# Designing a nanobody against the UPF0102 protein DBX93_03255

How can a binder cover a surface where arginines sit beside leucines and aromatic rings? Nonpolar side chains gain from burial, whereas charged groups pay for losing water unless they find a polar partner. The UPF0102 protein DBX93_03255 from Eubacteriales poses this problem across a helix and its neighbouring strands and loops.

Target sequence: MTTKNIGDRGEALAARELKKHGYRILAKNFRSAHGEIDIIAEDRDVLVFVEVKTRKDCAGNFDAYGLPCEAVNADKQRHILYTARVFLAQHPTDKYIRFDVIEVYLGKDVRINHIESAFEAR

Starting nanobody (VHH): EVKLVESGGGLVQPGGSLRLSCAASGSVFSLDPMGWYRQTPGKQRDLVADIELDGITYYGDSVKGRFTISRDNTKNTVYLQMNSLKPEDTAVYYCYGFLSINKIYWGQGTQVTVSS

Every structure and binding effect here is computed, not measured. Numbering is sequential along each chain, rather than by antibody convention. Residues belong to the binder unless marked as the target's.

Initially, Glu52 forms a salt bridge with target Arg78, Pro33 and Phe98 rest against target Arg85, and the CDR3 loop reaches target Leu88 and Ile97. Each step is compared with the working design, the best so far.

## Step 1

p.Tyr59Asn + p.Phe98Ile is predicted to weaken binding and is dropped. Before, the backbone of Tyr59 in CDR2 hydrogen-bonds to target His34, and Phe98 in CDR3 lies against target Arg85. The variant has no reliable pose. Isoleucine may cover arginine less well than a flat ring does, but either mutation could be responsible.

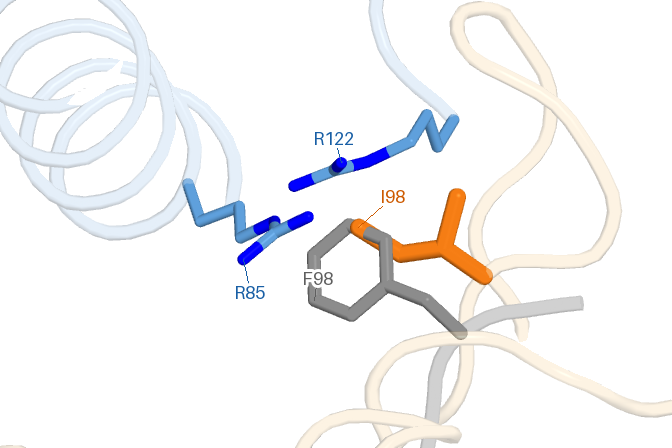
p.Phe98Ile near target Arg85 and Arg122, with old side chains gray, new ones orange and target residues blue. Here and below, any dashes link polar atoms that lie close in one sampled model; some don't hold up in repeat predictions, and the text doesn't count them.

## Step 2

With p.Tyr96Asp + p.Asn102Ser, predicted affinity increases, and this becomes the working design. In CDR3, Tyr96 has no steady partner, whereas Asp96 forms a salt bridge with target Arg85. Ser102 bonds backbone to backbone with target Ile97, which Asn102 also contacted. The pose shifts, bringing Asp50 to the same arginine, so charge pairing plausibly contributes.

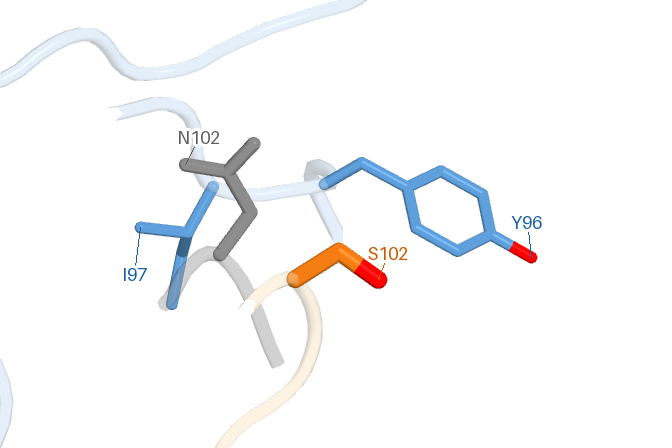
p.Asn102Ser beside target Tyr96 and Ile97, with the old binder laid onto the new pose.

## Step 3

p.Phe98Ile + p.Ile104Val is much less likely to bind, by the model, and is discarded. Phe98 covers target Leu81 and Arg85, and Ile104 covers target Arg85, Leu88 and Ile97. No dependable pose remains. Shrinking both CDR3 side chains probably leaves this patch underfilled.

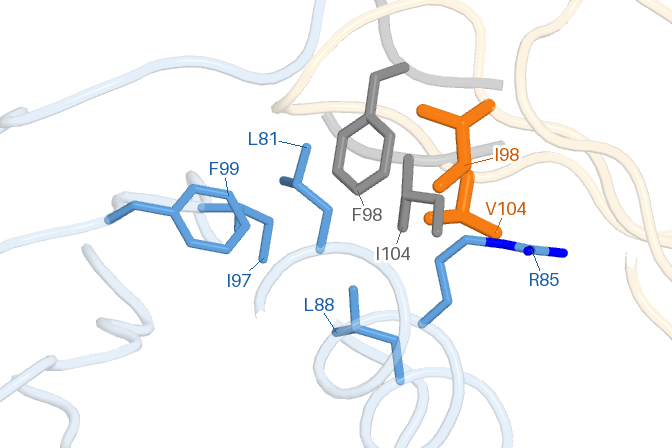
p.Phe98Ile and p.Ile104Val with target Leu81, Arg85, Leu88, Ile97 and Phe99.

## Step 4

p.Asp50Gln + p.Ile101Val leaves predicted affinity about the same, so the working design stays. In CDR2, Gln50 trades the salt bridge to target Arg85 for a hydrogen bond, suggesting that a neutral polar group can serve. In CDR3, Val101 only grazes the target where Ile101 packed against its Leu81, Phe99 and Phe119.

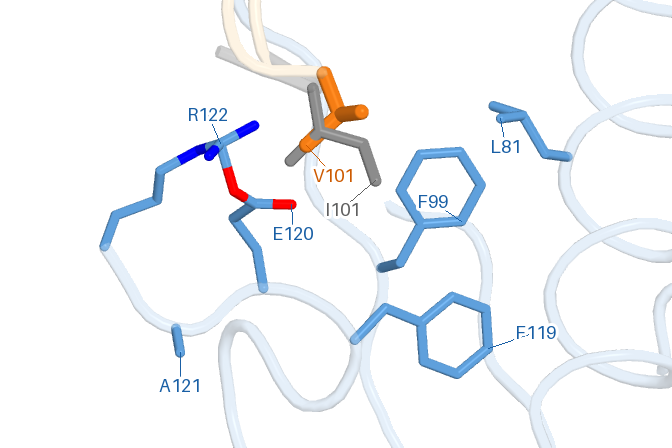
p.Ile101Val with target Leu81, Phe99 and Phe119 through Arg122.

## Step 5

p.Asp32Glu + p.Gly35Asp + p.Ser102Val is expected to hurt greatly and is dropped. Beforehand, Asp32 in CDR1 pairs with target Arg122, Gly35 brushes target Arg85, and Ser102 bonds to the backbone of target Ile97. The variant cannot be placed reliably. Aspartate may not fit where glycine sat, though the three effects are inseparable.

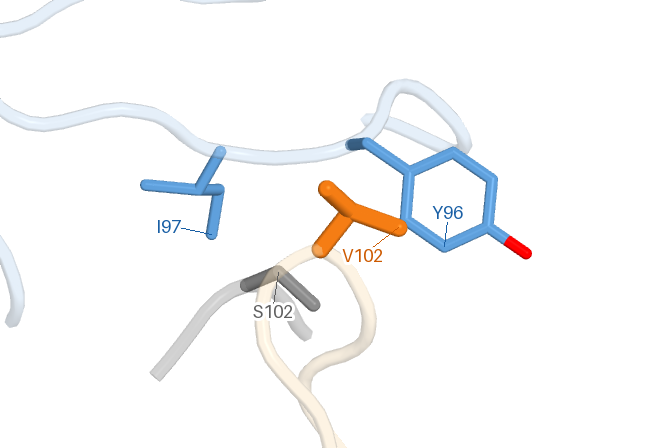
p.Ser102Val beside target Tyr96 and Ile97, with the variant laid onto the earlier pose.

## Step 6

p.Tyr58Phe + p.Phe98Trp is predicted to strengthen binding and is carried forward. In CDR2, Tyr58 touches target Tyr82, while Phe58 also reaches target His34, Arg78 and His79. Trp98 keeps target Leu81 and Arg85 and adds target Leu88, Ile97 and Phe99. Its larger ring seems to span helix and strand, although both mutations broaden the packing.

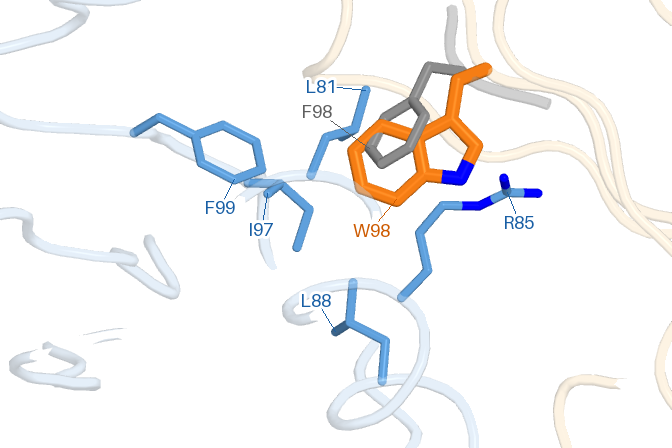
p.Phe98Trp with target Leu81, Arg85, Leu88, Ile97 and Phe99.

## Step 7

Predicted affinity decreases sharply with p.Glu52Ser + p.Phe58Glu, and the pair is rejected. Ser52 loses the salt bridges that Glu52 made with target Arg78 and Arg122. Glu58 merely skims target His34, giving up the ring's packing. An acid moved elsewhere in CDR2 apparently replaces neither interaction.

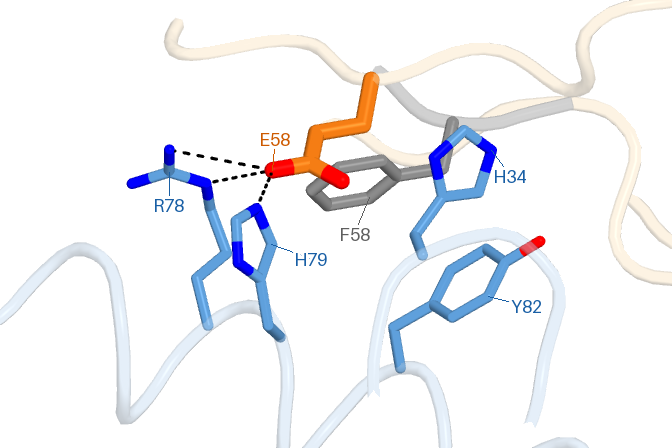
p.Phe58Glu with target His34, Arg78, His79 and Tyr82.

## Step 8

p.Phe58Tyr + p.Ser100Ile is predicted to weaken binding greatly and is not kept. Phe58 lies among target His34, Arg78, His79 and Tyr82, while Ser100 in CDR3 has no steady contact. The variant yields no trustworthy pose. Earlier designs dock with Tyr58, so Ile100, perhaps by distorting its loop, is also suspect.

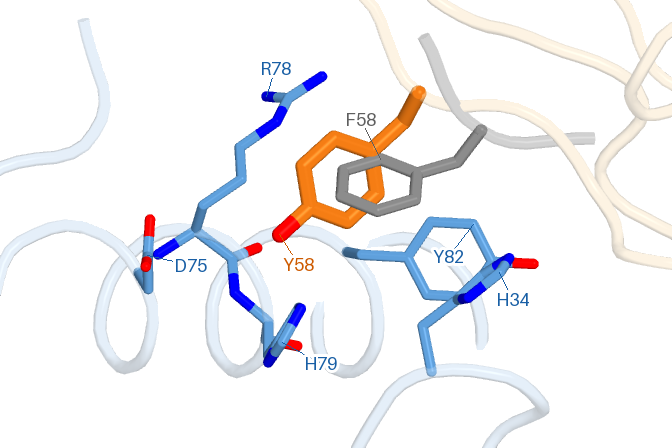
p.Phe58Tyr with target His34, Asp75, Arg78, His79 and Tyr82.

## Step 9

By the model, p.Phe58Thr + p.Tyr59Asn is far less likely to bind, and the working design stands. Thr58 retains only target Tyr82 from the ring's partners, and Asn59 lacks the backbone bond from Tyr59 to target His34. Asp54 also loses its salt bridge with target Arg78, suggesting that CDR2 loosens.

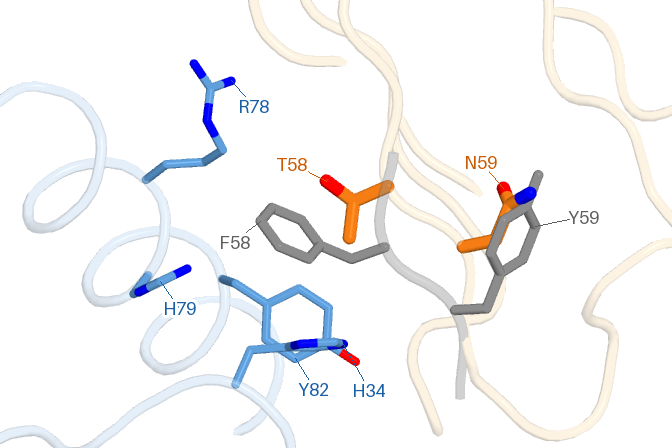
p.Phe58Thr and p.Tyr59Asn with target His34, Arg78, His79 and Tyr82.

## Step 10

p.Pro33Trp + p.Phe58Val + p.Trp98Asp is expected to hurt severely and is discarded. Pro33 in CDR1 packs against target Leu81 and Arg85, and the rings at 58 and 98 cover broad patches. No credible pose emerges. Removing both rings and placing a charge near the target's leucines is probably costly.

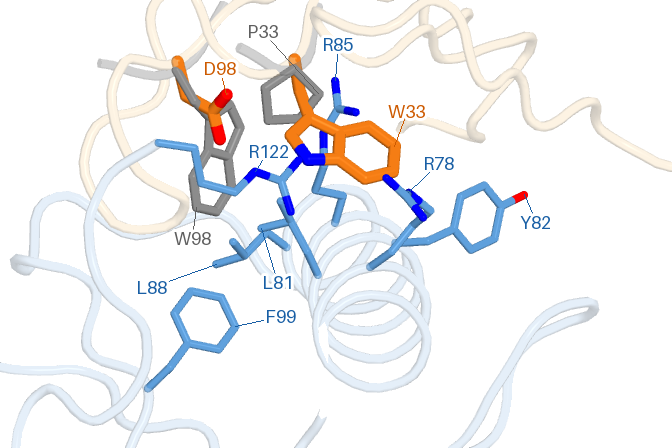
p.Trp98Asp and p.Pro33Trp near target Leu81, Arg85, Leu88 and Phe99, with the variant laid onto the earlier pose.

## Step 11

p.Pro33Tyr + p.Asp96Leu + p.Trp98Tyr brings a large decrease in predicted affinity and is dropped. All three original residues contact target Arg85, and the variant's placement is uncertain. Leucine cannot reproduce the salt bridge of Asp96, and the two tyrosines may fit poorly around that arginine.

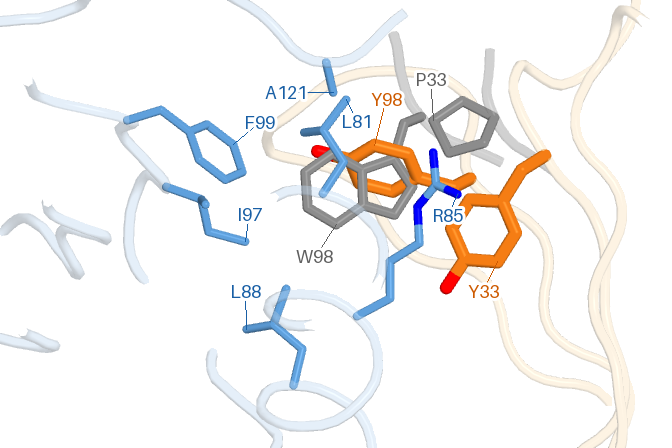
p.Trp98Tyr and p.Pro33Tyr with target Leu81, Arg85, Leu88, Ile97, Phe99 and Ala121.

## Step 12

p.Ile56Arg + p.Ile101Lys is more likely to bind, by the model, and becomes the working design. In CDR2, Arg56 gives up the packing of Ile56 on target Arg78. Where Ile101 touched target Phe119, Lys101 rests on target Glu120 and hydrogen-bonds to the backbone of target Ala121. The pose shifts, moving Pro33 onto target Ala121 and Arg122. A better fit to the target's tail may explain the gain.

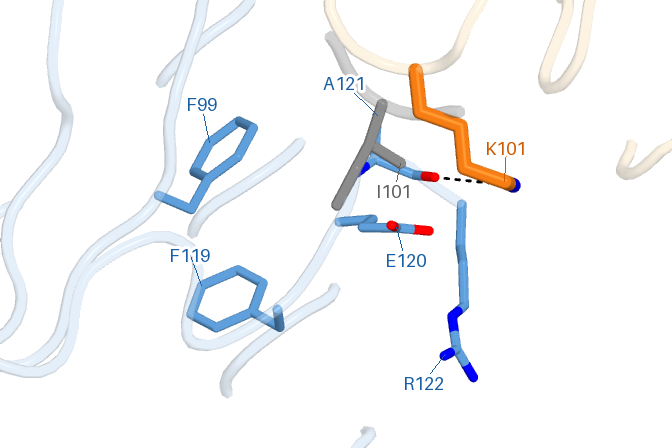
p.Ile101Lys with target Phe99 and Phe119 through Arg122.

## Step 13

p.Phe58Tyr + p.Trp98Phe + p.Lys101Ile is expected to hurt and is rejected. Tyr58 contacts target Tyr82 instead of target Arg78. Phe98 covers target Leu81 and Arg85 but loses tryptophan's reach to the strand. Ile101 gains nonpolar packing but lacks the bond to target Ala121. These reversions support the earlier gains without separating them.

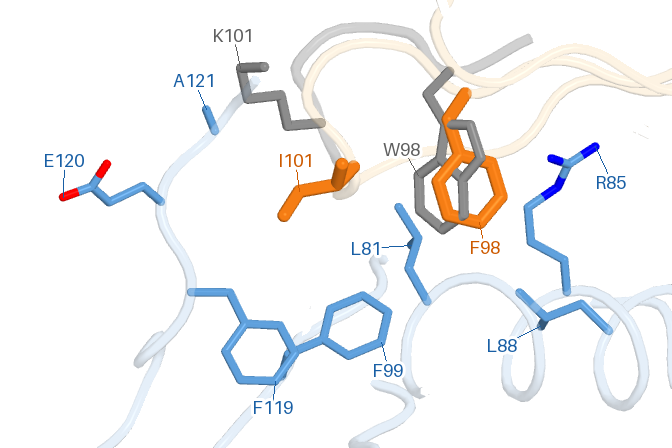
p.Trp98Phe and p.Lys101Ile with target Leu81, Arg85, Leu88, Phe99 and Phe119 through Ala121.

## Step 14

Predicted affinity increases with p.Phe29Ser + p.Asp32Ser + p.Leu53Ser, and all three are kept. In the current pose, none of the replaced CDR1 and CDR2 residues has a steady target contact. Afterwards, only Ser53 grazes target Arg122. The contacts do not explain this gain.

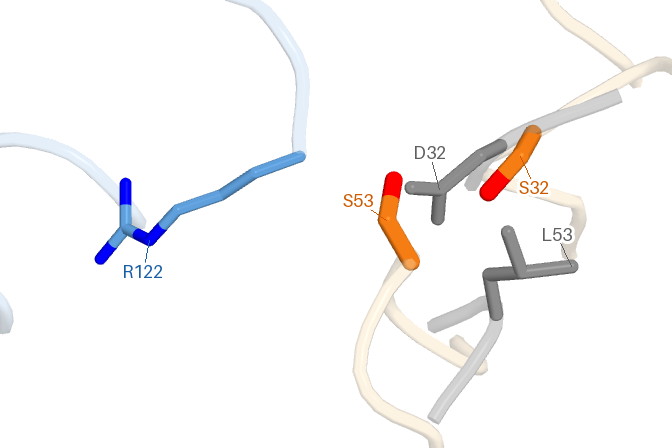
p.Leu53Ser and p.Asp32Ser near target Arg122.

## Step 15

p.Lys101Phe + p.Lys103Phe is predicted to leave binding essentially unchanged and is not adopted. Phe101 lies on target Ala121 and Arg122 instead of target Glu120. Phe103 keeps lysine's contact with target Tyr96 and adds target Lys95. These CDR3 positions seem to tolerate rings as well as charges.

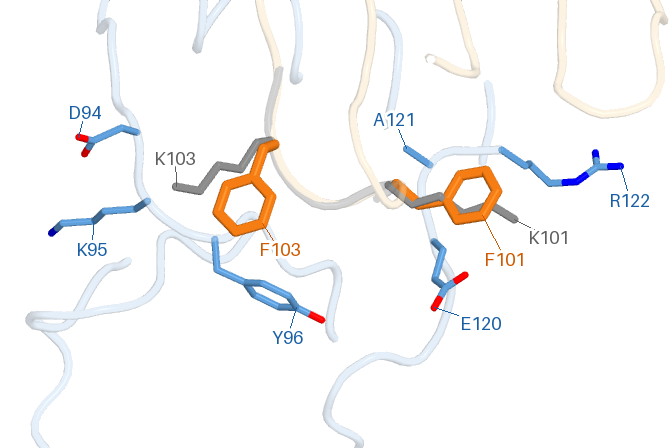
p.Lys101Phe and p.Lys103Phe with target Asp94 through Tyr96 and Glu120 through Arg122.

## Step 16

p.Ser53Arg + p.Asp96Glu is predicted to weaken binding substantially and is dropped. Arg53, like serine, only brushes target Arg122, but brings a like charge. Glu96 loses the salt bridge with target Arg85, and framework contacts with target His34 and Val86 disappear. An acid one methylene longer may have the wrong geometry here.

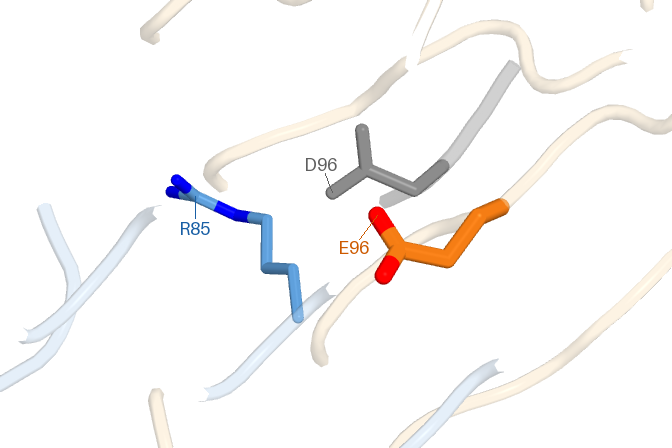
p.Asp96Glu beside target Arg85.

## Step 17

With p.Asp50Gly + p.Ser102Asn, predicted affinity decreases steeply, so neither is kept. Gly50 loses both the packing on target Tyr82 and the salt bridge to target Arg85. Asn102 preserves the backbone bond to target Ile97 and adds packing on target Tyr96. The missing side chain at 50 is therefore the likelier cause.

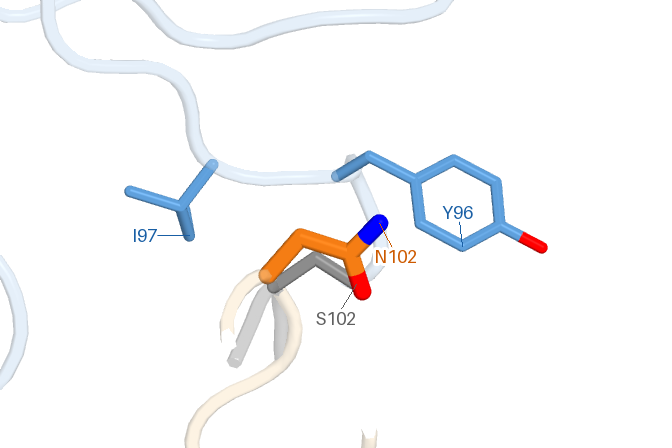
p.Ser102Asn beside target Tyr96 and Ile97.

## Step 18

p.Asp96His + p.Ser102Gly is expected to hurt considerably and is discarded. His96 has no steady contact in place of the salt bridge with target Arg85, and the pose shifts. Gly102 still bonds to the backbone of target Ile97. The lost charge pair is a plausible cause, though glycine may also loosen the loop.

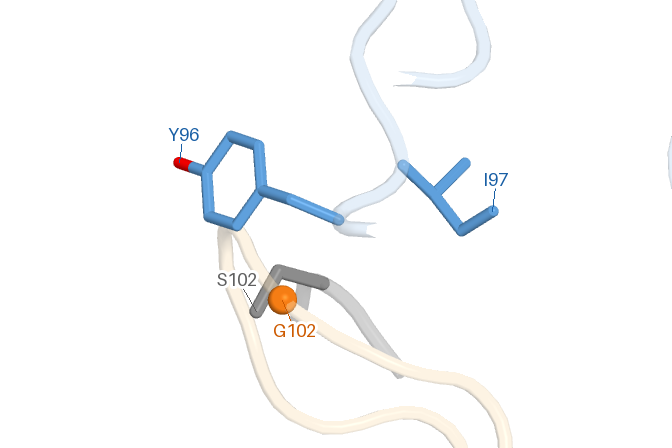
p.Ser102Gly beside target Tyr96 and Ile97.

## What this target wants

The best design comes from step 14 and carries the mutations of steps 2, 6, 12 and 14. It is far more likely to bind than the start, by the model, and its interface is predicted with confidence.

Final nanobody: EVKLVESGGGLVQPGGSLRLSCAASGSVSSLSPMGWYRQTPGKQRDLVADIESDGRTFYGDSVKGRFTISRDNTKNTVYLQMNSLKPEDTAVYYCDGWLSKSKIYWGQGTQVTVSS

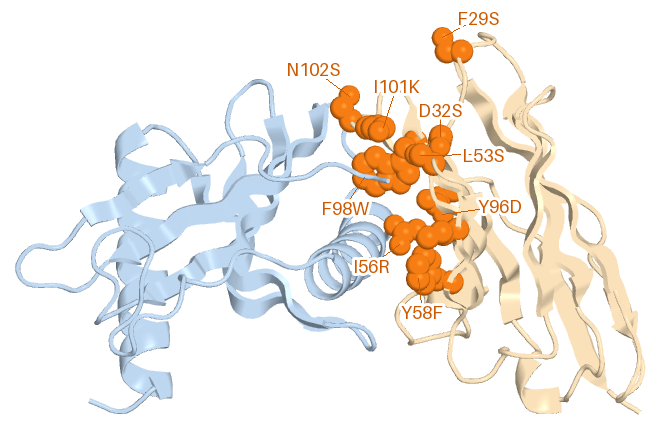
The final complex, with the target pale blue, the binder pale orange and side chains that differ from the start as orange spheres.

The predictions favor surrounding target Arg85 with polar partners and rings. Asp96 and Asp50 supply salt bridges, while Tyr37, Trp98 and Trp106 pack against it. Aspartate is favored at 96, whereas 50 also appears to accept glutamine. Tryptophan at 98 extends to target Leu88, Ile97 and Phe99, with Ile104 also covering the leucine.

At target Arg78, the predictions favor the acid Glu52 and the ring of Phe58. Arg56 sits near the like charges of target Arg78 and Arg122, so its presence does not show that it helps. Ser102 holds target Ile97 through its backbone, Pro33 meets the target's tail, and 101 and 103 accept lysine or phenylalanine. Framework residues 44 to 47 complete the interface around target His34, Tyr82, Val86 and Ala89.

The predictions argue against smaller side chains at 98, non-aromatic ones at 58, bulky rings at 33, replacing Asp96, and stripping the polar groups from 50 or 52. Because every step combines mutations, these preferences remain inferences.